Target, an EthD domain-containing protein from Actinomycetes: MARTIMMVFTNPRSAEQEAEYNAWYNQVHLKELLDVPGVVAATRYRVAEGAGTTEPSHRYVALYEVEGEPAAVFGALATRTADMSMSPALDTEGAQVVFWEAIDGGSLSR

Starting nanobody binder (both chains numbered sequentially): QVQLQESGGGLVQAGGSLRLSCAASGNINSITDMGWYRQAPGKEREFVAAIISDDQTFYADSVKGRFTISRDNAKNTVYLQMNSLKPEDTAVYYCASNLGSYWGQGTQVTVSS

Structure prediction before any mutation:
């Protein structure tokens, strides 16, 4: 895992469009994000059924591993977005983007 | 659709200050980020500063410590406070949102020596 990640929280626009939203995200959008300088990996997650005790605000998150200065990657992404293919199945309301940095000593594995 | 309107540009002497404003209208619930970009004559447009969903802020190295981005959610407006201005800061400053999906028309900032 890179020391910086960008998490993008989204929902499909409707239950009826959810399959279209996921197909577009997986087959088109992730590839376009990987073409941005500094974006080196992408993984999508959804809320696991029956796993939580609270109702989440978003059912899906895209996790991008980022190398380089976050501000430089953000700027590179922002200058390329006009050329990306955006799906009408994406609900743009309430979408969130957050950058996270690894904490020194905050990683263990088995 | 989101519409963005910049204001606050002008002529200022080196060492001076300006505050730019960018008011958003339209489908404001879809805004994921707002930020500032600039383009000097003969140069490519470059990133200046941005503020995203959790009030994280990003700055280009050339403006760190001199510029401050802030947001007033009640007014759907983002500000760029520019202090210690240099002639190299002379450019058209553009507001953009949603990682460059929407752009304002730009406001000229001219810093004279």
């Amino acid at each position: 895992m890179a020391r910086t990640i960008m998490m993008v929280f989204t929902n499909p626009r409707s239950a009826e469009q959810e399959a279209e939203y996921n197909a577009w995200y997986n087959q088109v959008h992730l590839k376009e994000l990987l073409d941005v300088p500094g974006v080196v990996a992408a993984t999508r997650y959804r809320v696991a059924e029956g796993a939580g005790t609270t109702e989440p605000s978003h059912r899906y998150v895209a996790l991008y591993e980022v190398e380089g200065e976050p501000a430089a990657v953000f700027g590179a992404l922002a200058t390329r977005t006009a050329d990306m293919s955006m799906s009408p199945a994406l609900d743009t309301e309430g979408a969130q983007v957050v950058f996270w940095e690894a904490i020194d000593g905050g990683s263990l594995s088995r | 659709q989101v519409q963005l309107q910049e204001s606050g540009g002008g002529l200022v002497q080196a060492g001076g200050s300006l505050r730019l404003s960018c008011a958003a209208s339209g489908n404001i619930n879809s805004i994921t980020d707002m930020g500032w970009y600039r383009q000097a004559p003969g140069k490519e447009r470059e990133f200046v500063a941005a503020i995203i969903s959790d009030d994280q802020t990003f700055y280009a190295d050339s403006v760190k410590g001199r510029f401050t981005i802030s947001r007033d959610n009640a007014k759907n407006t983002v500000y760029l406070q520019m202090n210690s201005l240099k002639p190299e800061d002379t450019a058209v400053y553009y507001c953009a949102s949603n990682l460059g999906s929407y752009w304002g028309q730009g406001t000229q900032v001219t810093v004279s020596s």

All structures and effects were computed, by modelling and comparing interfaces, rather than measured.

Trial 1 changed binder Ile52 to Tyr in CDR2 and Asn98 to Leu in CDR3. Ile52 had rested against target Phe74, Val97 and Phe99, while Asn98 grazed target Thr81. The variant's affinity was estimated to be far lower than that of the parent, the best design so far, which was kept. No reliable pose emerged, so contacts could not explain the loss.

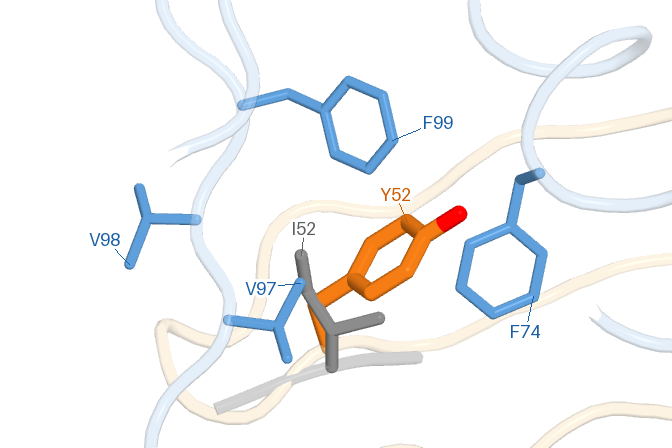
Ile52 to Tyr, overlaid on the parent's pose, with the old side chain gray, the new one orange and target Phe74, Val97, Val98 and Phe99 blue. Here and below, any dashes link polar atoms that lie close in one sampled model; the discussion ignores those that don't recur across predictions.

Trial 2 changed Ile52 to Phe and Phe58 to Val. Phe58, also in CDR2, had covered target Pro70, Ala71, Phe74 and Phe99. The pair was predicted to weaken binding and was dropped. The binder could not be placed confidently, though valine may have been too short to span this nonpolar patch.

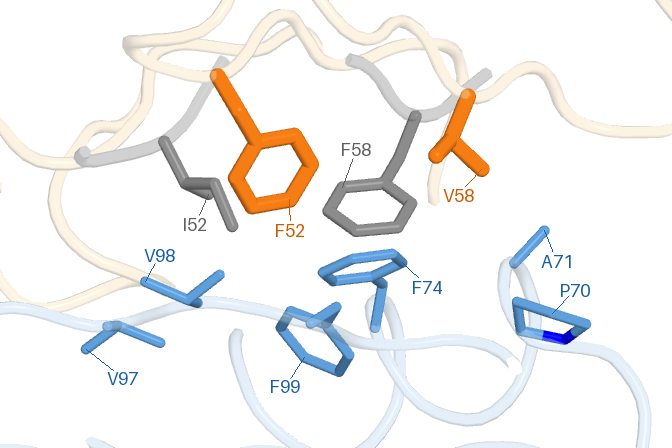
Ile52 to Phe and Phe58 to Val, with target Pro70, Ala71, Phe74 and Phe99.

Trial 3 changed Ala50 to Leu in CDR2 and Gly100 to Phe in CDR3. Ala50 had contacted target Phe74, and Gly100 had brushed target Ala78, Thr81 and Ala82. The substitutions probably left the modelled binder attached less tightly, and the parent stayed. Leu50 still met target Phe74 and Phe100 lay against target Leu77, Ala78 and Thr81, but the pose shifted and binder Asn29 lost its backbone hydrogen bond with target Gly94. The added bulk may have displaced the binder.

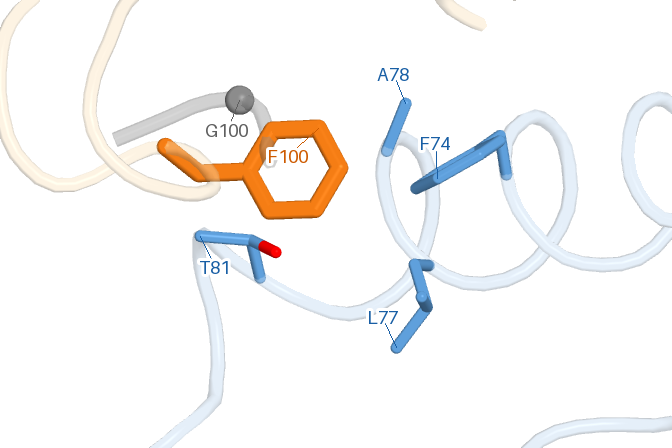
Gly100 to Phe, with target Phe74, Leu77, Ala78 and Thr81.

Trial 4 changed Ile31 to Gly in CDR1 and Ser101 to Ala in CDR3. Ile31 had made no consistent contact, and Ser101 had only skimmed target Thr81. The pair was expected to render the binder far more potent at binding, and this variant became the parent. Gly31 lightly touched target Ala95 and Gln96, as Ala101 did target Thr81 and Thr92. Elsewhere, binder Gln1 and Asn27 engaged target Glu93 in place of binder Asn29, and binder Asp33 reached target Val97. The loops may have settled more favorably, though neither substitution could be credited alone.

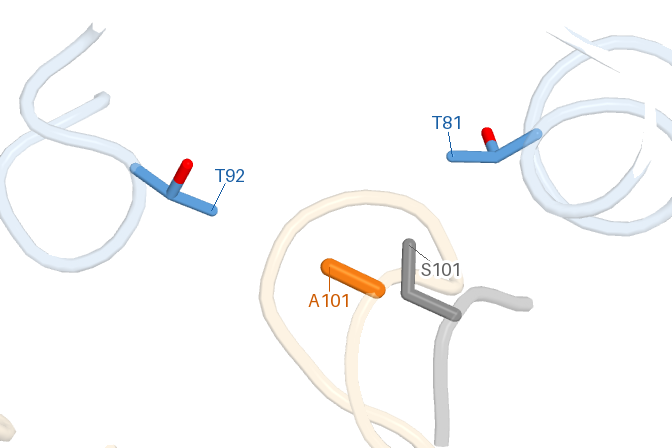
Ser101 to Ala, with target Thr81 and Thr92.

Trial 5 changed Leu99 to Tyr and Tyr102 to Met in CDR3. Leu99 had contacted target Phe74 and Leu77, with a backbone hydrogen bond to Thr81, while Tyr102 had leaned on and hydrogen-bonded to target Glu93. By the model's reckoning, the variant was a much weaker binder, and it was discarded. Tyr99 met target Phe74 and Val97, but Met102 found no steady partner. Losing the tyrosine's hold on target Glu93 plausibly contributed.

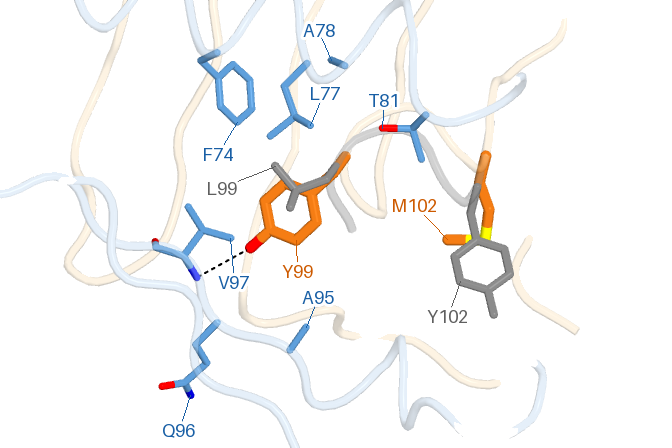
Leu99 to Tyr and Tyr102 to Met, with target Phe74, Leu77, Thr81 and Val97.

Trial 6 changed Gly31 to Leu and Asp33 to Trp in CDR1. Gly31 had bordered target Ala95 and Gln96, and Asp33 had sat against target Phe74 and Val97. Affinity was estimated to be far below that of the parent, which was retained. Leu31 only grazed target Glu93, Trp33 lost target Val97, and framework Phe47 left target Ala71. The larger side chains may have disturbed the fit well beyond CDR1.

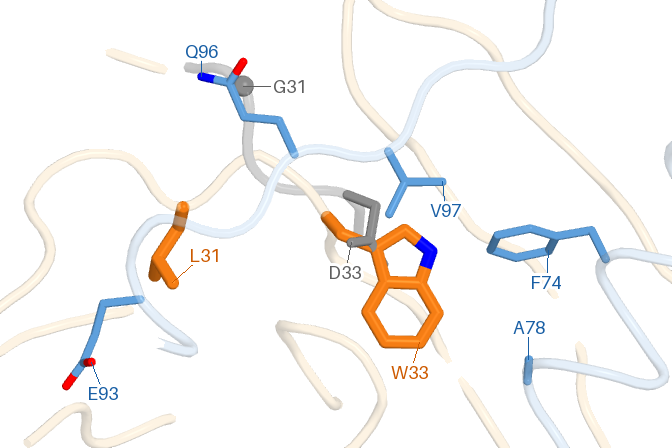
Asp33 to Trp and Gly31 to Leu, with target Phe74, Glu93, Gln96 and Val97.

Trial 7 changed Asp33 to Tyr and Phe58 to Tyr, both at positions that had touched target Phe74. The pair was predicted to weaken binding greatly and was not kept. Without a dependable pose, the cause remained uncertain, although crowding around that target ring was a possibility.

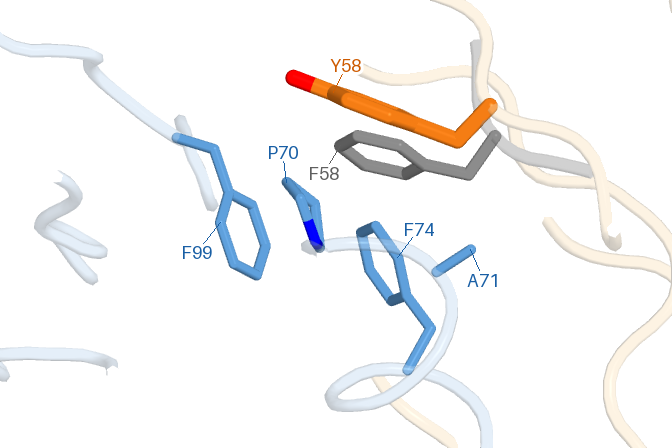
Phe58 to Tyr, with target Pro70, Ala71, Phe74 and Phe99.

Trial 8 changed Phe58 to Trp, on the patch around target Pro70, and Tyr102 to Asn, at the contact with target Glu93. In the model, this probably left binding much looser, so the parent stood. Trp58 kept the same partners, whereas Asn102 had no lasting contact. Asparagine was presumably too short to reach target Glu93, though the tryptophan may also have carried a cost.

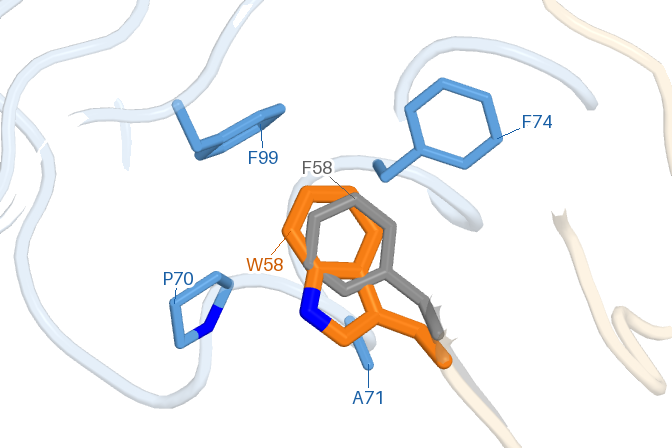
Phe58 to Trp, with target Pro70, Ala71, Phe74 and Phe99.

Trial 9 changed Gln56 to Met in CDR2 and Asn98 to Gln. The old residues had hydrogen-bonded to the target backbone at Phe99 and Thr92, respectively. The substitutions were expected to make the binder far less potent at binding and were dropped. Met56 scarcely reached the target, while Gln98 lay against target Thr92 and bonded to the Glu93 backbone instead. Methionine's lack of an amide may explain part of the loss.

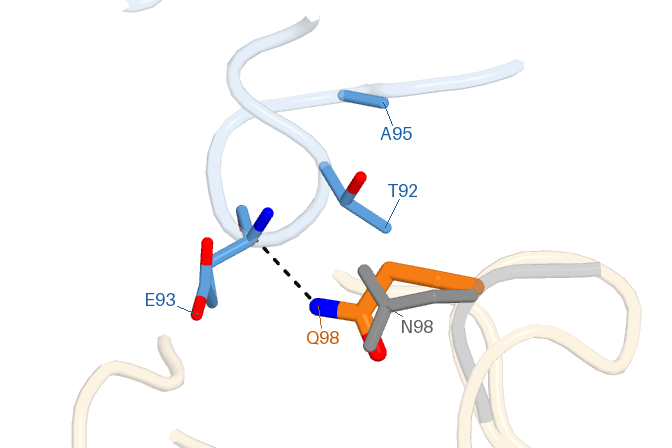
Asn98 to Gln, with target Thr92, Glu93 and Ala95.

Trial 10 changed Gly31 to Trp, near target Ala95 and Gln96, and Tyr102 to Gly, beside target Glu93. The model rated the variant a far weaker binder, and the parent remained. Trp31 settled against target Gln96, but Gly102 made no stable contact, and framework Tyr37 and Phe47 lost target Thr79 and Ala71. The new contact apparently could not offset these losses.

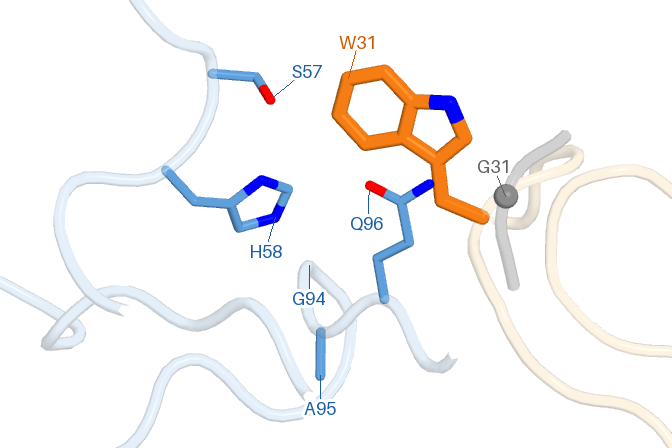
Gly31 to Trp, with target Ser57, His58, Gly94, Ala95 and Gln96.

Trial 11 changed only Leu99 to Tyr, at the contact with target Phe74, Leu77 and Thr81. Estimated affinity was lower than that of the parent, which was kept. Tyr99 added hydrogen bonds to the target backbone at Ala95, Gln96 and Val97 but left Leu77, and binder Asp33 and Ile52 lost target Val97 and Val98, respectively. The rigid ring may have disrupted more packing than its hydroxyl repaid. The steeper predicted fall in trial 5 implied a separate cost for Tyr102 to Met.

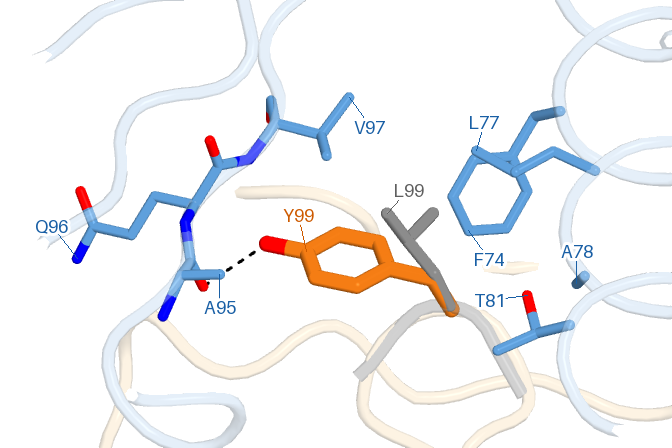
Leu99 to Tyr, with target Phe74, Leu77, Ala95, Gln96 and Val97.

Trial 12 changed Asp33 to Gln and Tyr102 to Thr. Asp33 had touched target Phe74 and Val97, and Tyr102 had held target Glu93. The pair was predicted to weaken binding sharply and was set aside. Gln33 retained only target Phe74, and Thr102 had no steady contact. Again, losing the tyrosine was a likely contributor.

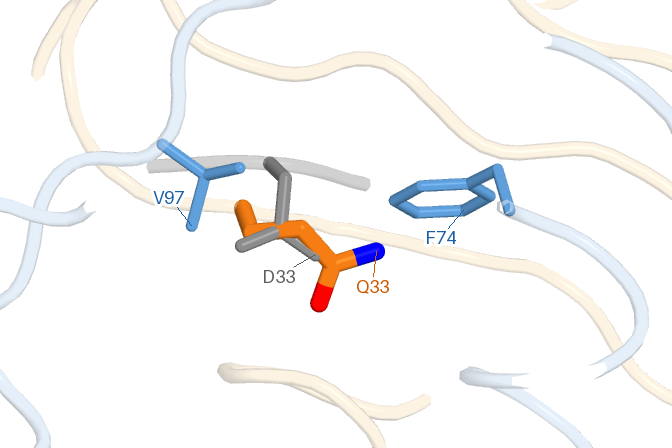
Asp33 to Gln, with target Phe74 and Val97.

Trial 13 changed only Leu99 to Met, at the contact with target Phe74, Leu77 and Thr81. The substitution probably left the modelled binder attached more tightly, and it was carried forward. Met99 preserved those contacts and added target Val8 and Val97, while binder Ser53 and Asn98 gained hydrogen bonds to the target backbone at Val97 and Glu93. The flexible, unbranched side chain seemed able to reach the target's strands without giving up Leu77 on its helix, which tyrosine had not managed.

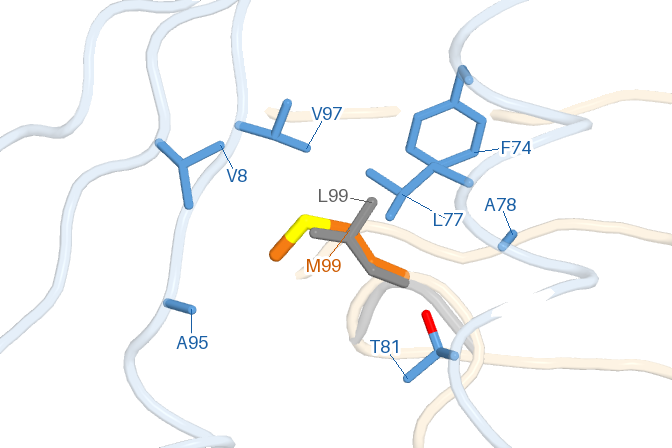
Leu99 to Met, with target Val8, Phe74, Leu77, Thr81 and Val97.

Trial 14 changed Asp33 to Trp and Met99 to Lys. Both old residues had contacted target Phe74 and Val97. The pair was expected to render the binder much less potent at binding and was rejected. No trustworthy pose was available to explain this, but burying a lysine charge among nonpolar residues would likely be costly.

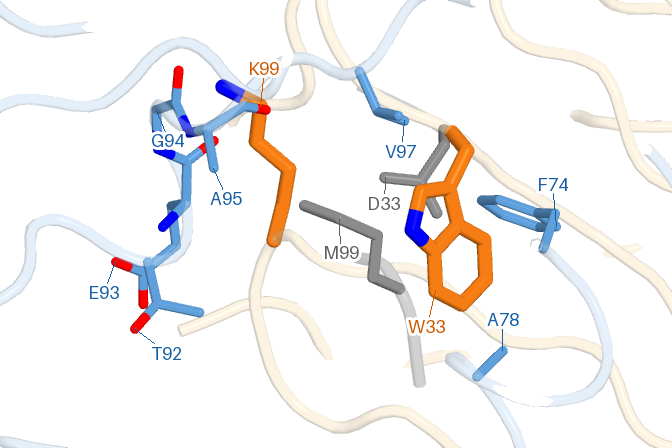
Met99 to Lys and Asp33 to Trp, overlaid on the parent's pose, with target Phe74, Ala78, Glu93 and Val97.

Trial 15 changed Asp33 to Glu and Ile52 to Met. Both had touched target Phe74 and Val97, with Ile52 also reaching target Val98 and Phe99. By the model's reckoning, the variant bound far more weakly, and the parent stayed. Neither new residue held target Val97, and binder Phe58 and Met99 lost target Phe74 and Val8, respectively. Longer side chains may have pushed their neighbors out of place.

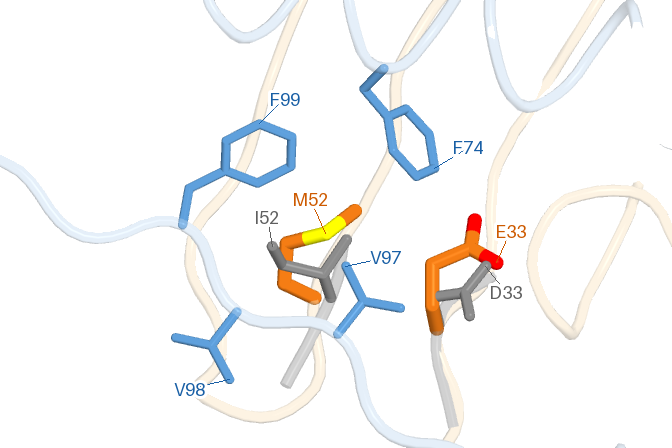
Ile52 to Met and Asp33 to Glu, with target Phe74, Val97, Val98 and Phe99.

Trial 16 changed Ile52 to Leu and Phe58 to Leu, where both old residues had met target Phe74 and Phe99. The variant's affinity was estimated to be higher, and it became the parent. Leu58 kept the phenylalanine's partners, while Leu52 gave up target Val97 and Val98. Binder Ser53 and Asp54 gained contacts with target Gln96 and Val98, suggesting that CDR2 lay better along the target strand. The two substitutions' contributions could not be separated.

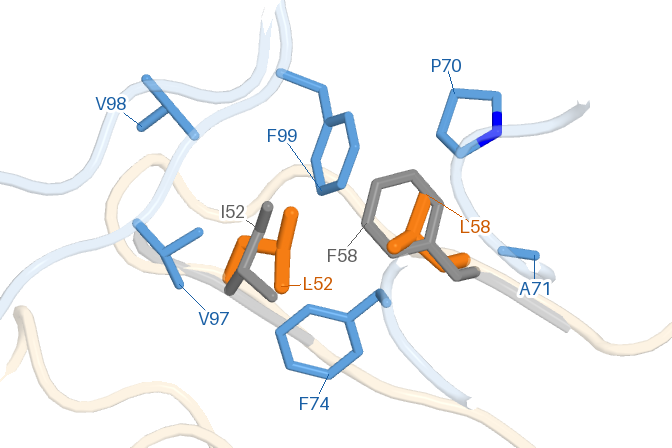
Phe58 to Leu and Ile52 to Leu, with target Pro70, Ala71, Phe74 and Phe99.

Trial 17 changed Leu52 to Arg and Tyr59 to Phe in CDR2. Leu52 had rested on target Phe74 and Phe99, while Tyr59 brushed target Ala71. The pair was predicted to weaken binding severely and was dropped. Arg52 hydrogen-bonded to the backbone of target Val97 but left both aromatic rings, and Phe59 stayed peripheral. Trading nonpolar packing for a charged group was the likelier cause.

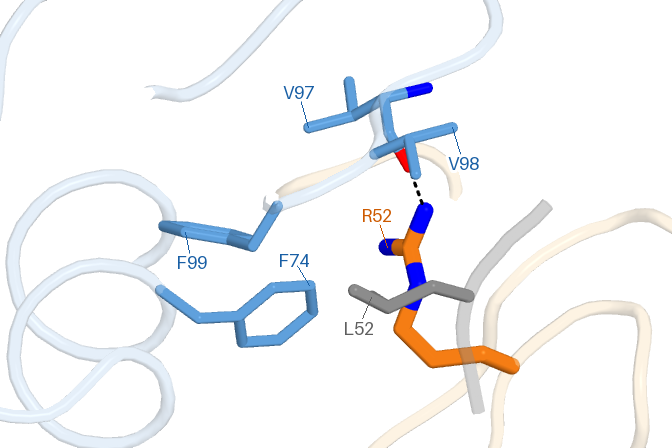
Leu52 to Arg, with target Phe74, Val97, Val98 and Phe99.

Trial 18 changed Gly31 to Ser and Leu58 to Phe. Gly31 had skimmed target Ala95 and Gln96, and Leu58 had covered target Pro70, Ala71, Phe74 and Phe99. The modelled variant probably bound about as tightly as the parent, which was retained. Ser31 rested on target Gln96, and Phe58 covered the same patch. Both seemed tolerated, although opposing effects could have cancelled.

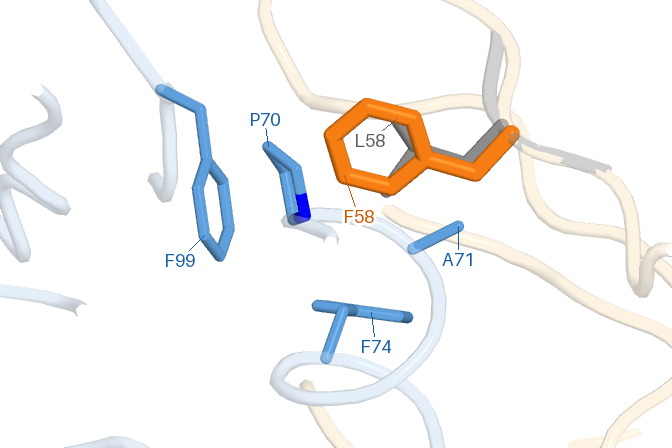
Leu58 to Phe, with target Pro70, Ala71, Phe74 and Phe99.

Trial 19 changed Asp54 to Thr, at the CDR2 contact with target Val98, and Leu58 to Ser, on the patch around target Pro70. The pair was expected to leave the binder far less potent at binding and was not adopted. Thr54 only grazed target Val98, Ser58 kept just target Ala71, and binder Ser53 lost its backbone pairing with target Val97. Serine was probably too small and polar for this patch.

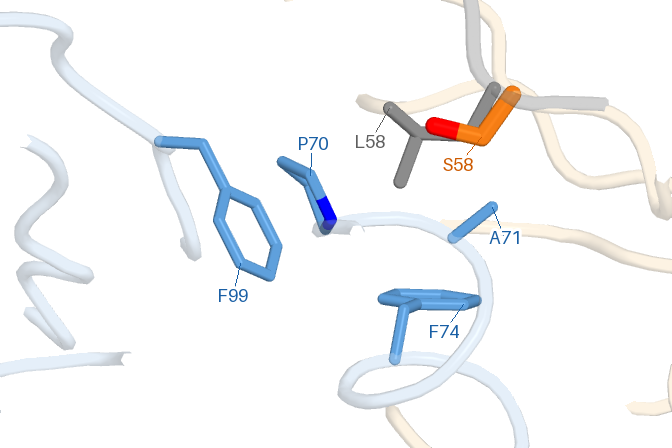
Leu58 to Ser, with target Pro70, Ala71, Phe74 and Phe99.

The best design overall came from trial 16 and was predicted to bind far more strongly than the starting nanobody. It carried Ile31 to Gly, Ile52 to Leu, Phe58 to Leu, Leu99 to Met and Ser101 to Ala, and its interface was modelled with confidence.

Final binder: QVQLQESGGGLVQAGGSLRLSCAASGNINSGTDMGWYRQAPGKEREFVAAILSDDQTLYADSVKGRFTISRDNAKNTVYLQMNSLKPEDTAVYYCASNMGAYWGQGTQVTVSS

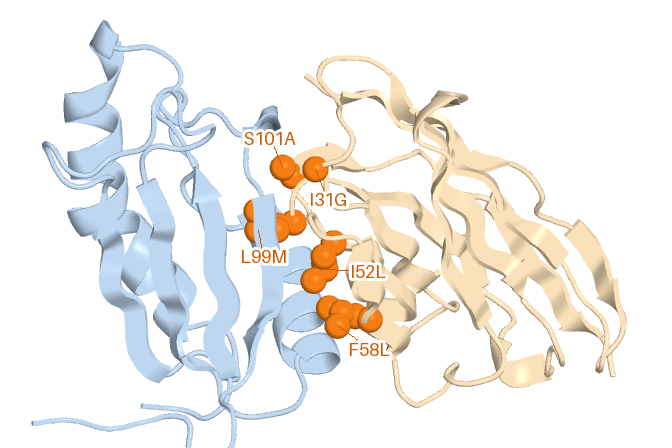
The final complex, with the target pale blue, the binder pale orange and side chains that differ from the start as orange spheres.

The predictions favored medium-sized nonpolar side chains around target Phe74 and the neighboring strand. On the binder, this meant methionine at 99, the only gain traced to a single substitution, leucine at 52, and leucine or phenylalanine at 58, with Tyr37, Phe47 and Ala50 covering the target helix. They also favored keeping binder Asp33 against target Phe74 and Val97, binder Tyr102 on target Glu93, and the hydrogen bonds from binder Ser53 and Asn98 to the target backbone. Small residues appeared to suit binder positions 31 and 101.

The predictions disfavored variants that enlarged binder position 33, put an aromatic ring or arginine at 52, shrank 58 to valine or serine, placed tyrosine or lysine at 99, or replaced Tyr102. Most of this evidence came from paired substitutions, so the individual preferences remained inferences. Extra bulk or new hydrogen bonds generally did not improve predicted binding when they came at the expense of the existing nonpolar fit.